Engineer: What surface does the binder cover on this target, a polyketide cyclase from Actinomycetes?

The target sequence: MLSAERTVTINRPLHEVFAFVADKENDPRWRPGVAEIERVSGEGAGAKYRQVMKGPGGRPIPADFEITNYDPGKRLAFRATAGPVRPEGGFDFVEEGGATRVTFKLDAELKGMKKLMAPMVGKSMRNEVESLDRLKQILETG

The starting design, a 76-residue minibinder: MKYLGLDLDSEIFEVIFYDEEEKKELPKVEITKEDAKELLEALIKNKGKFIMEDEYGYKLLVEIKDGKLYIEILPQ

Structure prediction before any mutation:
């Protein structure tokens, strides 16, 4: 089991932070690895997204996902439904005196020969959770 | 049976990764004999060394060096 986690405090009200993160079509603004993203069906829990990530040399990598938990002001969770690996993850939100503490966590299980992808997957997952720093910058300067 | 110092009869194969861009070794990965089968066959066919591309598009140099399995992640 590979996993990565990061927590940041964003000096914005919780409802604003949640609304921005839950609108996953915002993701290219703060997740630099996203090439394309589109909600294709559903809302809240069960919503399905088509996503394309940028690989080495700009190679498109399918990374569709489904929202598995949608609890405004508390948690947003998802599961990958396409791609070479299928991570699961989520965001937890806690109010801190008018600011918002956000924890972003990813987990992936690699089986068989895919275990040889572990260094690349681990690095990718760390880069993903570190994108919270960019989210903080965007929300705090906007 | 050993090939280039590597014990082909092992039940577990330890794979050592090197990131050429960062010039450092990465944590080792263990795979079973069954999962290593195609990799080992390719190493034997290619005299202990070959280049492949993974599902993400990374180019990987796979080799047996000093009796150990190495994968070097090549620059793009």
């Amino acid at each position: 089991m590979l996993s990565a986690e990061r927590t940041v405090t964003i000096n914005r009200p919780l409802h604003e932070v949640f609304a921005f993160v839950a609108d996953k079509e915002n993701d290219p603004r703060w997740r630099p690895g996203v090439a394309e993203i589109e909600r294709v069906s559903g809302e809240g829990a069960g919503a399905k997204y088509r996503q394309v990530m940028k690989g080495p040399g700009g190679r498109p990598i399918p990374a569709d996902f489904e929202i598995t938990n949608y609890d405004p002001g508390k948690r947003l969770a998802f599961r990958a439904t396409a791609g070479p690996v299928r991570p699961e993850g989520g965001f937890d939100f806690v109010e801190e005196g008018g600011a918002t503490r956000v924890t972003f966590k990813l987990d992936a299980e690699l089986k068989g020969m895919k275990k040889l992808m572990a260094p690349m997957v681990g690095k990718s997952m760390r880069n993903e959770v570190e994108s919270l720093d960019r989210l903080k910058q965007i929300l705090e300067t906007g | 049976m050993k090939y280039l110092g590597l014990d082909l009869d092992s039940e577990i194969f330890e794979v050592i990764f090197y990131d050429e861009e960062e010039k450092k070794e990465l944590p080792k990965v263990e795979i079973t004999k069954e999962d290593a089968k195609e990799l080992l066959e390719a190493l034997i066919k290619n005299k202990g060394k070959f280049i492949m591309e993974d599902e993400y598009g990374y180019k990987l140099l796979v080799e047996i060096k000093d009796g150990k399995l190495y994968i070097e992640i090549l620059p793009q």

Analyst: Mainly a helical stretch where target Leu116, Met117, Pro119 and Met120 form a nonpolar patch among lysines, plus nearby target Pro56, Arg59 and Pro84. Every structure and binding outcome here is computed, not measured. Each step makes swaps in the incumbent, the best binder so far.

Engineer: Does aspartate 19 to tyrosine, with leucine 60 to valine, retain, exceed or fall short of the start's binding?

Analyst: It is predicted to fall short, with no reliable pose. These strand residues originally form a salt bridge with target Lys123 and pack against target Met120, respectively. Disturbing either could be responsible.

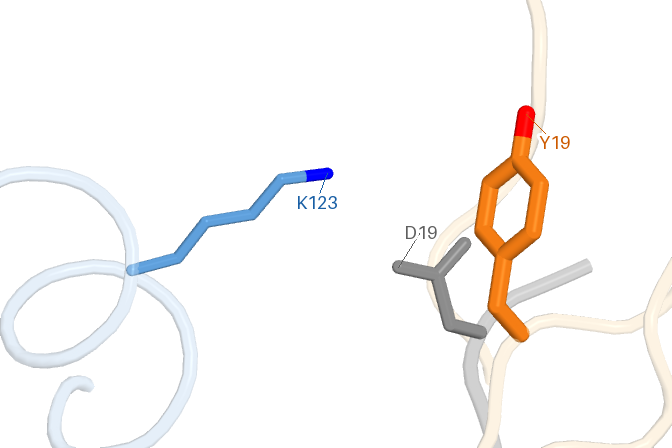
Aspartate 19 to tyrosine, overlaid on the earlier pose near target Lys123, with the old side chain gray, the new orange and the target blue. The close-ups each come from a single predicted structure, whose polar contacts are dashed; the description keeps to bonds found in a majority of the models.

Engineer: Which way does binding move with glycine 57 to tyrosine and tyrosine 58 to phenylalanine?

Analyst: Downward, in the prediction. On the binder's fifth strand, Gly57 grazes target Pro56 and Arg59, while Tyr58 rests on target Pro56 and Met120. The variant's placement is uncertain, so crowding is only a guess.

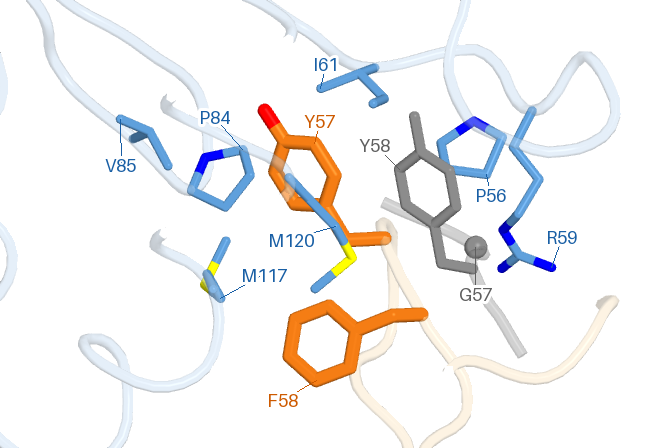
Glycine 57 to tyrosine and tyrosine 58 to phenylalanine, near target Pro56, Arg59 and Met120.

Engineer: Would it bind better or worse after tyrosine 56 to leucine?

Analyst: Far better, as modelled, making this the incumbent. The loop tyrosine contacts target Ile61, Pro84, Met117 and Val121; leucine keeps just Pro84 and Met117. A smaller, wholly nonpolar side chain seems to fit more comfortably.

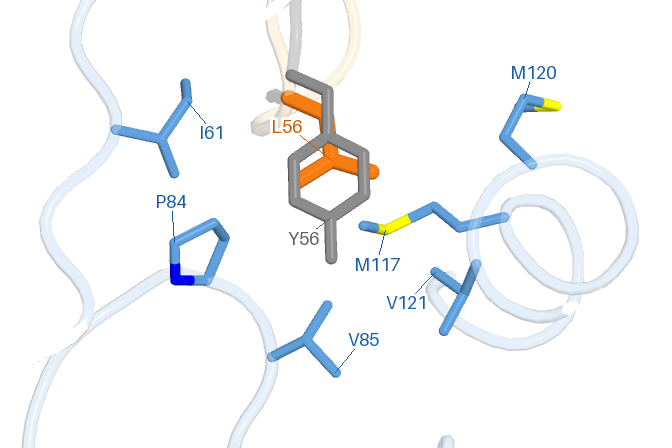
Tyrosine 56 to leucine, near target Ile61, Pro84, Met117 and Val121.

Engineer: Can you tell me whether methionine 52 to valine makes binding worse or better?

Analyst: Far worse is the prediction. This strand residue loses its faint contact with target Met113. Binder Leu26 also leaves target Pro119, and binder Asp35 loses its salt bridge to target Lys115, suggesting a wider shift.

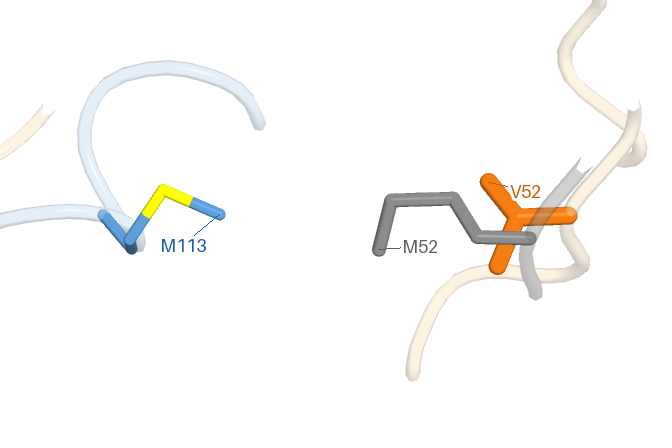
Methionine 52 to valine, near target Met113.

Engineer: Gain, loss or no change from leucine 56 to valine?

Analyst: A large predicted loss, without a dependable pose. Valine is shorter and branches closer to the backbone, so it may not reach target Pro84 and Met117 as leucine does.

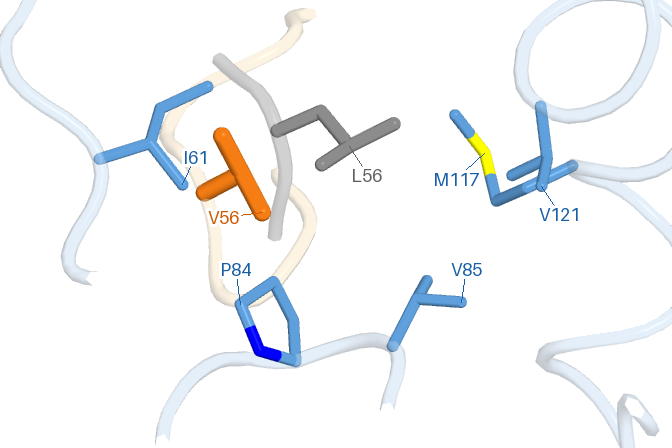
Leucine 56 to valine, near target Pro84 and Met117.

Engineer: Good or bad for binding: leucine 39 to tyrosine with leucine 56 to tyrosine?

Analyst: Very bad, as computed, and the docking is unclear. It undoes the favorable loop swap and adds bulk where the binder's helix meets target Met113 and Leu116. The helix swap's own share is unknown.

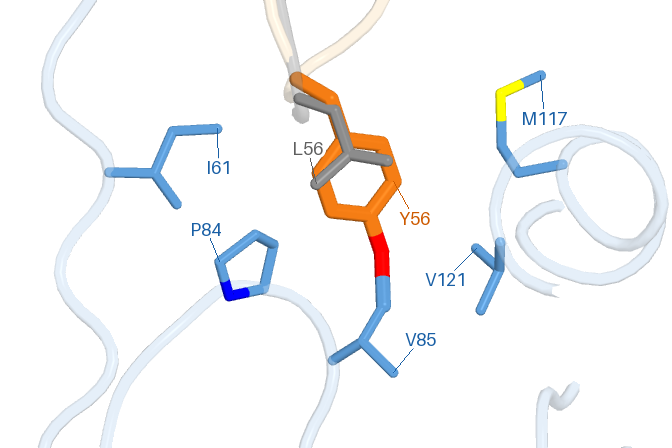
Leucine 56 to tyrosine, near target Pro84 and Met117.

Engineer: Does glutamate 22 to tryptophan match, beat or trail the incumbent?

Analyst: It roughly matches its predicted binding and is not kept. Either loop residue only brushes target Lys123. The binder Leu26 and Asp35 contacts vanish here too, so their loss alone cannot explain the Val52 result.

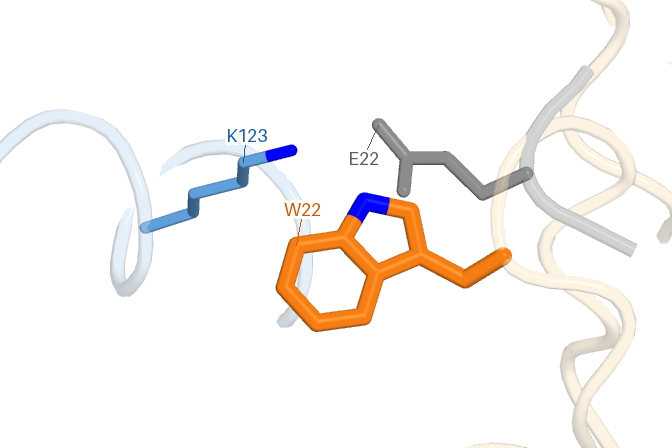
Glutamate 22 to tryptophan, near target Lys123.

Engineer: What direction does binding take with valine 29 to tryptophan and glutamine 76 to isoleucine?

Analyst: Sharply downward, by prediction. The strand valine lies against target Lys115 and Pro119, the terminal glutamine against target Pro56. Tryptophan may be too bulky, but no trustworthy pose shows it.

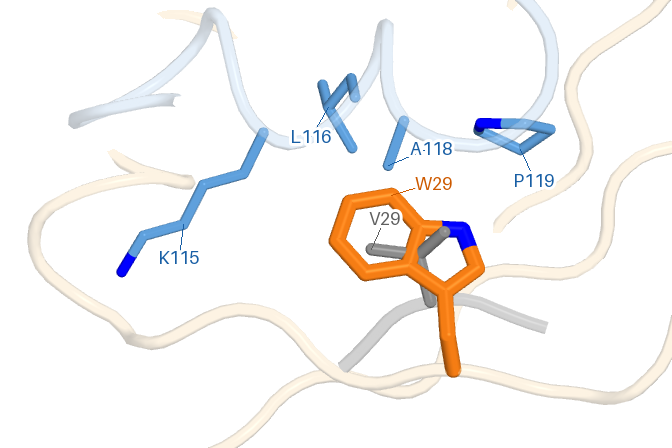
Valine 29 to tryptophan, overlaid on the earlier pose near target Lys115 and Pro119.

Engineer: Better or worse after tyrosine 58 to asparagine?

Analyst: Worse, as modelled. Asparagine hardly reaches target Pro56 and Met120, which the ring covers. Other contacts shift, with binder Phe17 and Leu60 settling on target Met120, but apparently they cannot compensate.

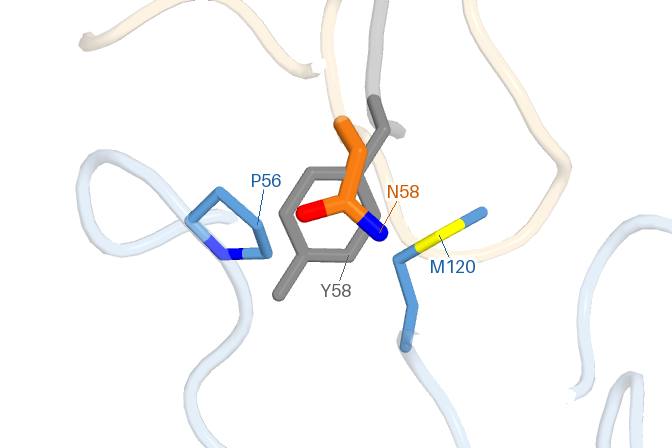
Tyrosine 58 to asparagine, near target Pro56 and Met120.

Engineer: Does binding get worse or better with isoleucine 31 to valine and leucine 60 to arginine?

Analyst: It is expected to get better, and both carry forward. Valine preserves the strand's packing against target Lys115 and Leu116. Arginine trades a glancing contact with target Met120 for a hydrogen bond to target Leu116's backbone, and binder Asp54 now meets target Met117. Neither swap can be credited alone.

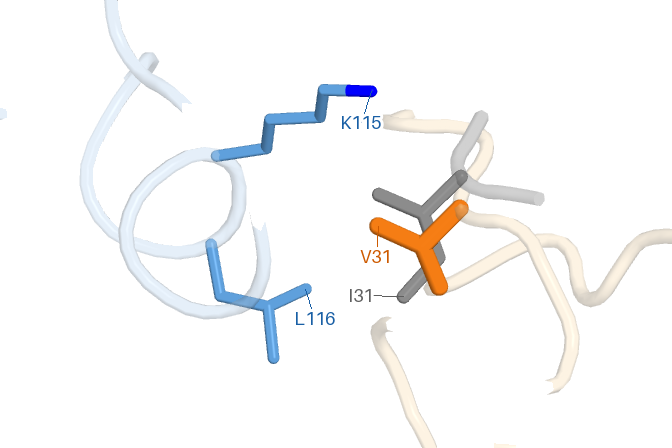
Isoleucine 31 to valine, near target Lys115 and Leu116.

Engineer: Gain, loss or no change from aspartate 35 to methionine and leucine 39 to glycine?

Analyst: A computed loss. Methionine stays against target Gly112 but forfeits the salt bridge to target Lys115. Glycine gives up target Met113 and Leu116, and may loosen the binder's helix.

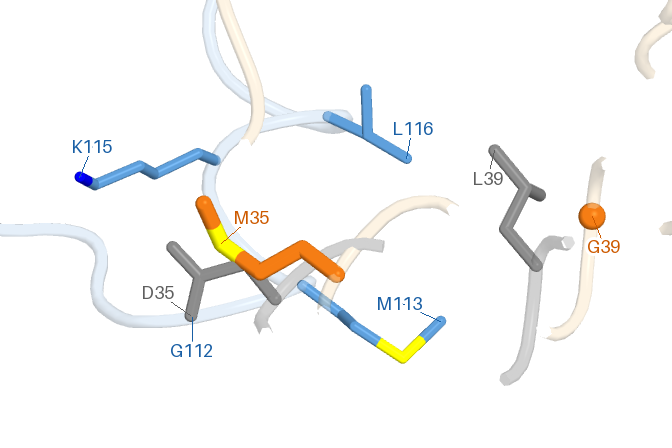
Aspartate 35 to methionine and leucine 39 to glycine, near target Gly112, Met113, Lys115 and Leu116.

Engineer: Good or bad: aspartate 19 to glutamate with leucine 56 to histidine?

Analyst: Very bad for predicted binding, with no settled pose. Binder Asp19 only skims target Lys123, so polar histidine beside target Pro84 and Met117 is the likelier, though unproven, cause.

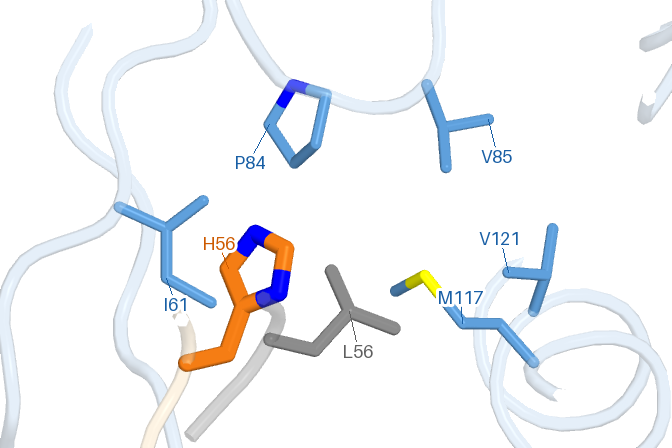
Leucine 56 to histidine, near target Pro84 and Met117.

Engineer: Does valine 31 to aspartate, with glutamate 55 to leucine, retain, exceed or fall short of the incumbent's binding?

Analyst: It falls far short in the prediction, its placement unresolved. Aspartate puts charge where valine meets target Leu116, and leucine cannot keep the loop's salt bridge to target Lys114. Either could hurt.

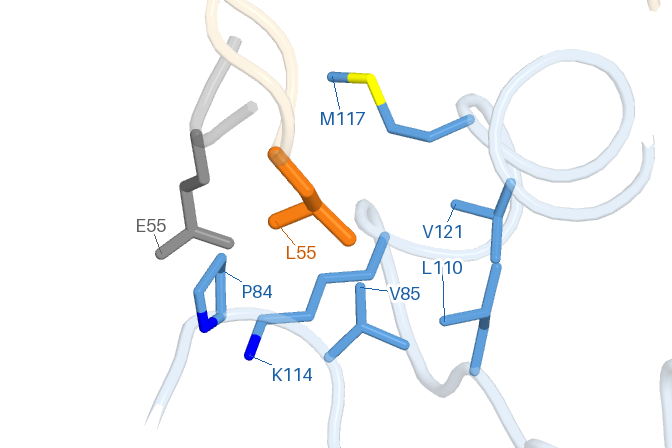
Glutamate 55 to leucine, near target Pro84 and Lys114.

Engineer: Which way does binding go with aspartate 35 to threonine and tyrosine 58 to asparagine?

Analyst: Steeply downward, as computed. Threonine gains target Met113 but loses the salt bridge to target Lys115; asparagine holds target Met120 but loses target Pro56. The costs may add up.

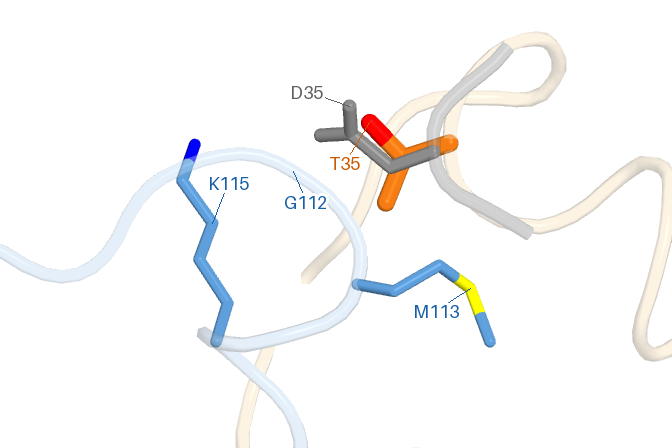
Aspartate 35 to threonine, near target Gly112, Met113 and Lys115.

Engineer: Better or worse after leucine 56 to glycine and arginine 60 to methionine?

Analyst: Far worse, by prediction, with no convincing pose. Glycine has no side chain to offer target Pro84 and Met117, and methionine cannot replace arginine's hydrogen bond to target Leu116.

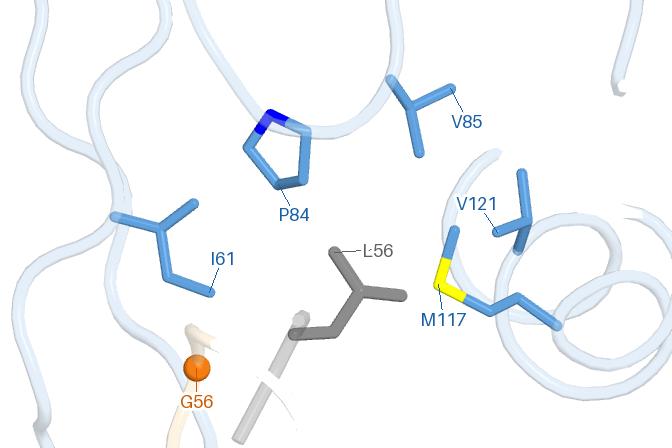
Leucine 56 to glycine, overlaid on the earlier pose near target Pro84 and Met117.

Engineer: Can you tell whether aspartate 54 to asparagine with arginine 60 to leucine binds worse or better?

Analyst: Better, the modelling says, and both are kept. Leucine exchanges the hydrogen bond for nonpolar packing against target Met120. On the fourth strand, aspartate's packing against target Met117 gives way to light contact with target Arg59, Met117 and Met120. These contacts don't clearly explain the gain.

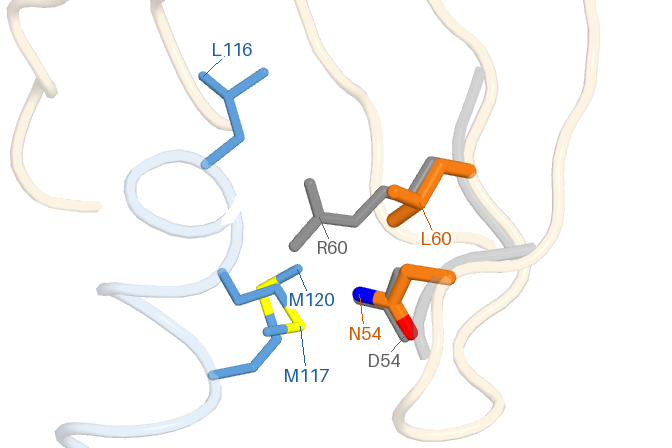
Aspartate 54 to asparagine and arginine 60 to leucine, near target Leu116, Met117 and Met120.

Engineer: Which design is best overall?

Analyst: That incumbent, predicted to bind far better than the start. It carries isoleucine 31 to valine, aspartate 54 to asparagine and tyrosine 56 to leucine.

Its sequence: MKYLGLDLDSEIFEVIFYDEEEKKELPKVEVTKEDAKELLEALIKNKGKFIMENELGYKLLVEIKDGKLYIEILPQ

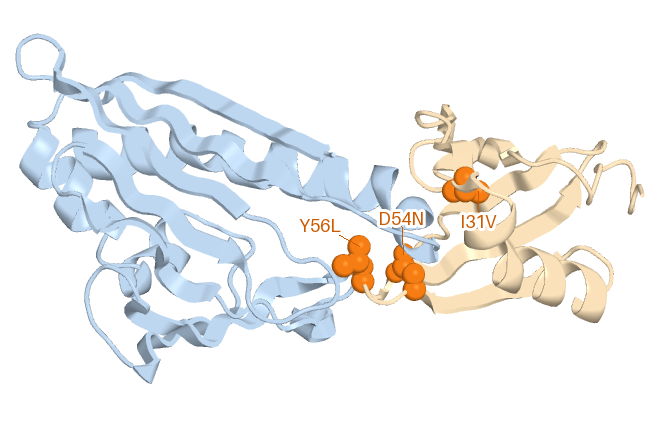
The final complex, with the target pale blue, the binder pale orange and side chains that differ from the start as orange spheres.

Engineer: What does this target want from a binder?

Analyst: The predictions favor leucine at binder position 56, against target Pro84 and Met117, and tyrosine at 58, over target Pro56 and Met120. They favor a nonpolar sheet face, with binder Val15, Phe17, Val29, Val31, Leu60 and Ile73 covering target Leu116, Pro119 and Met120. Around it, acidic binder Glu22, Asp35, Glu53 and Glu55 pair with target Lys123, Lys115, Arg59 and Lys114, respectively, though Glu22 appears replaceable.

They disfavor valine or tyrosine at binder position 56, asparagine at 58 and valine at 52. Less certainly, since those swaps come in pairs, they argue against putting charge at 31, removing it at 35 or 55, enlarging Val29 or replacing Leu39.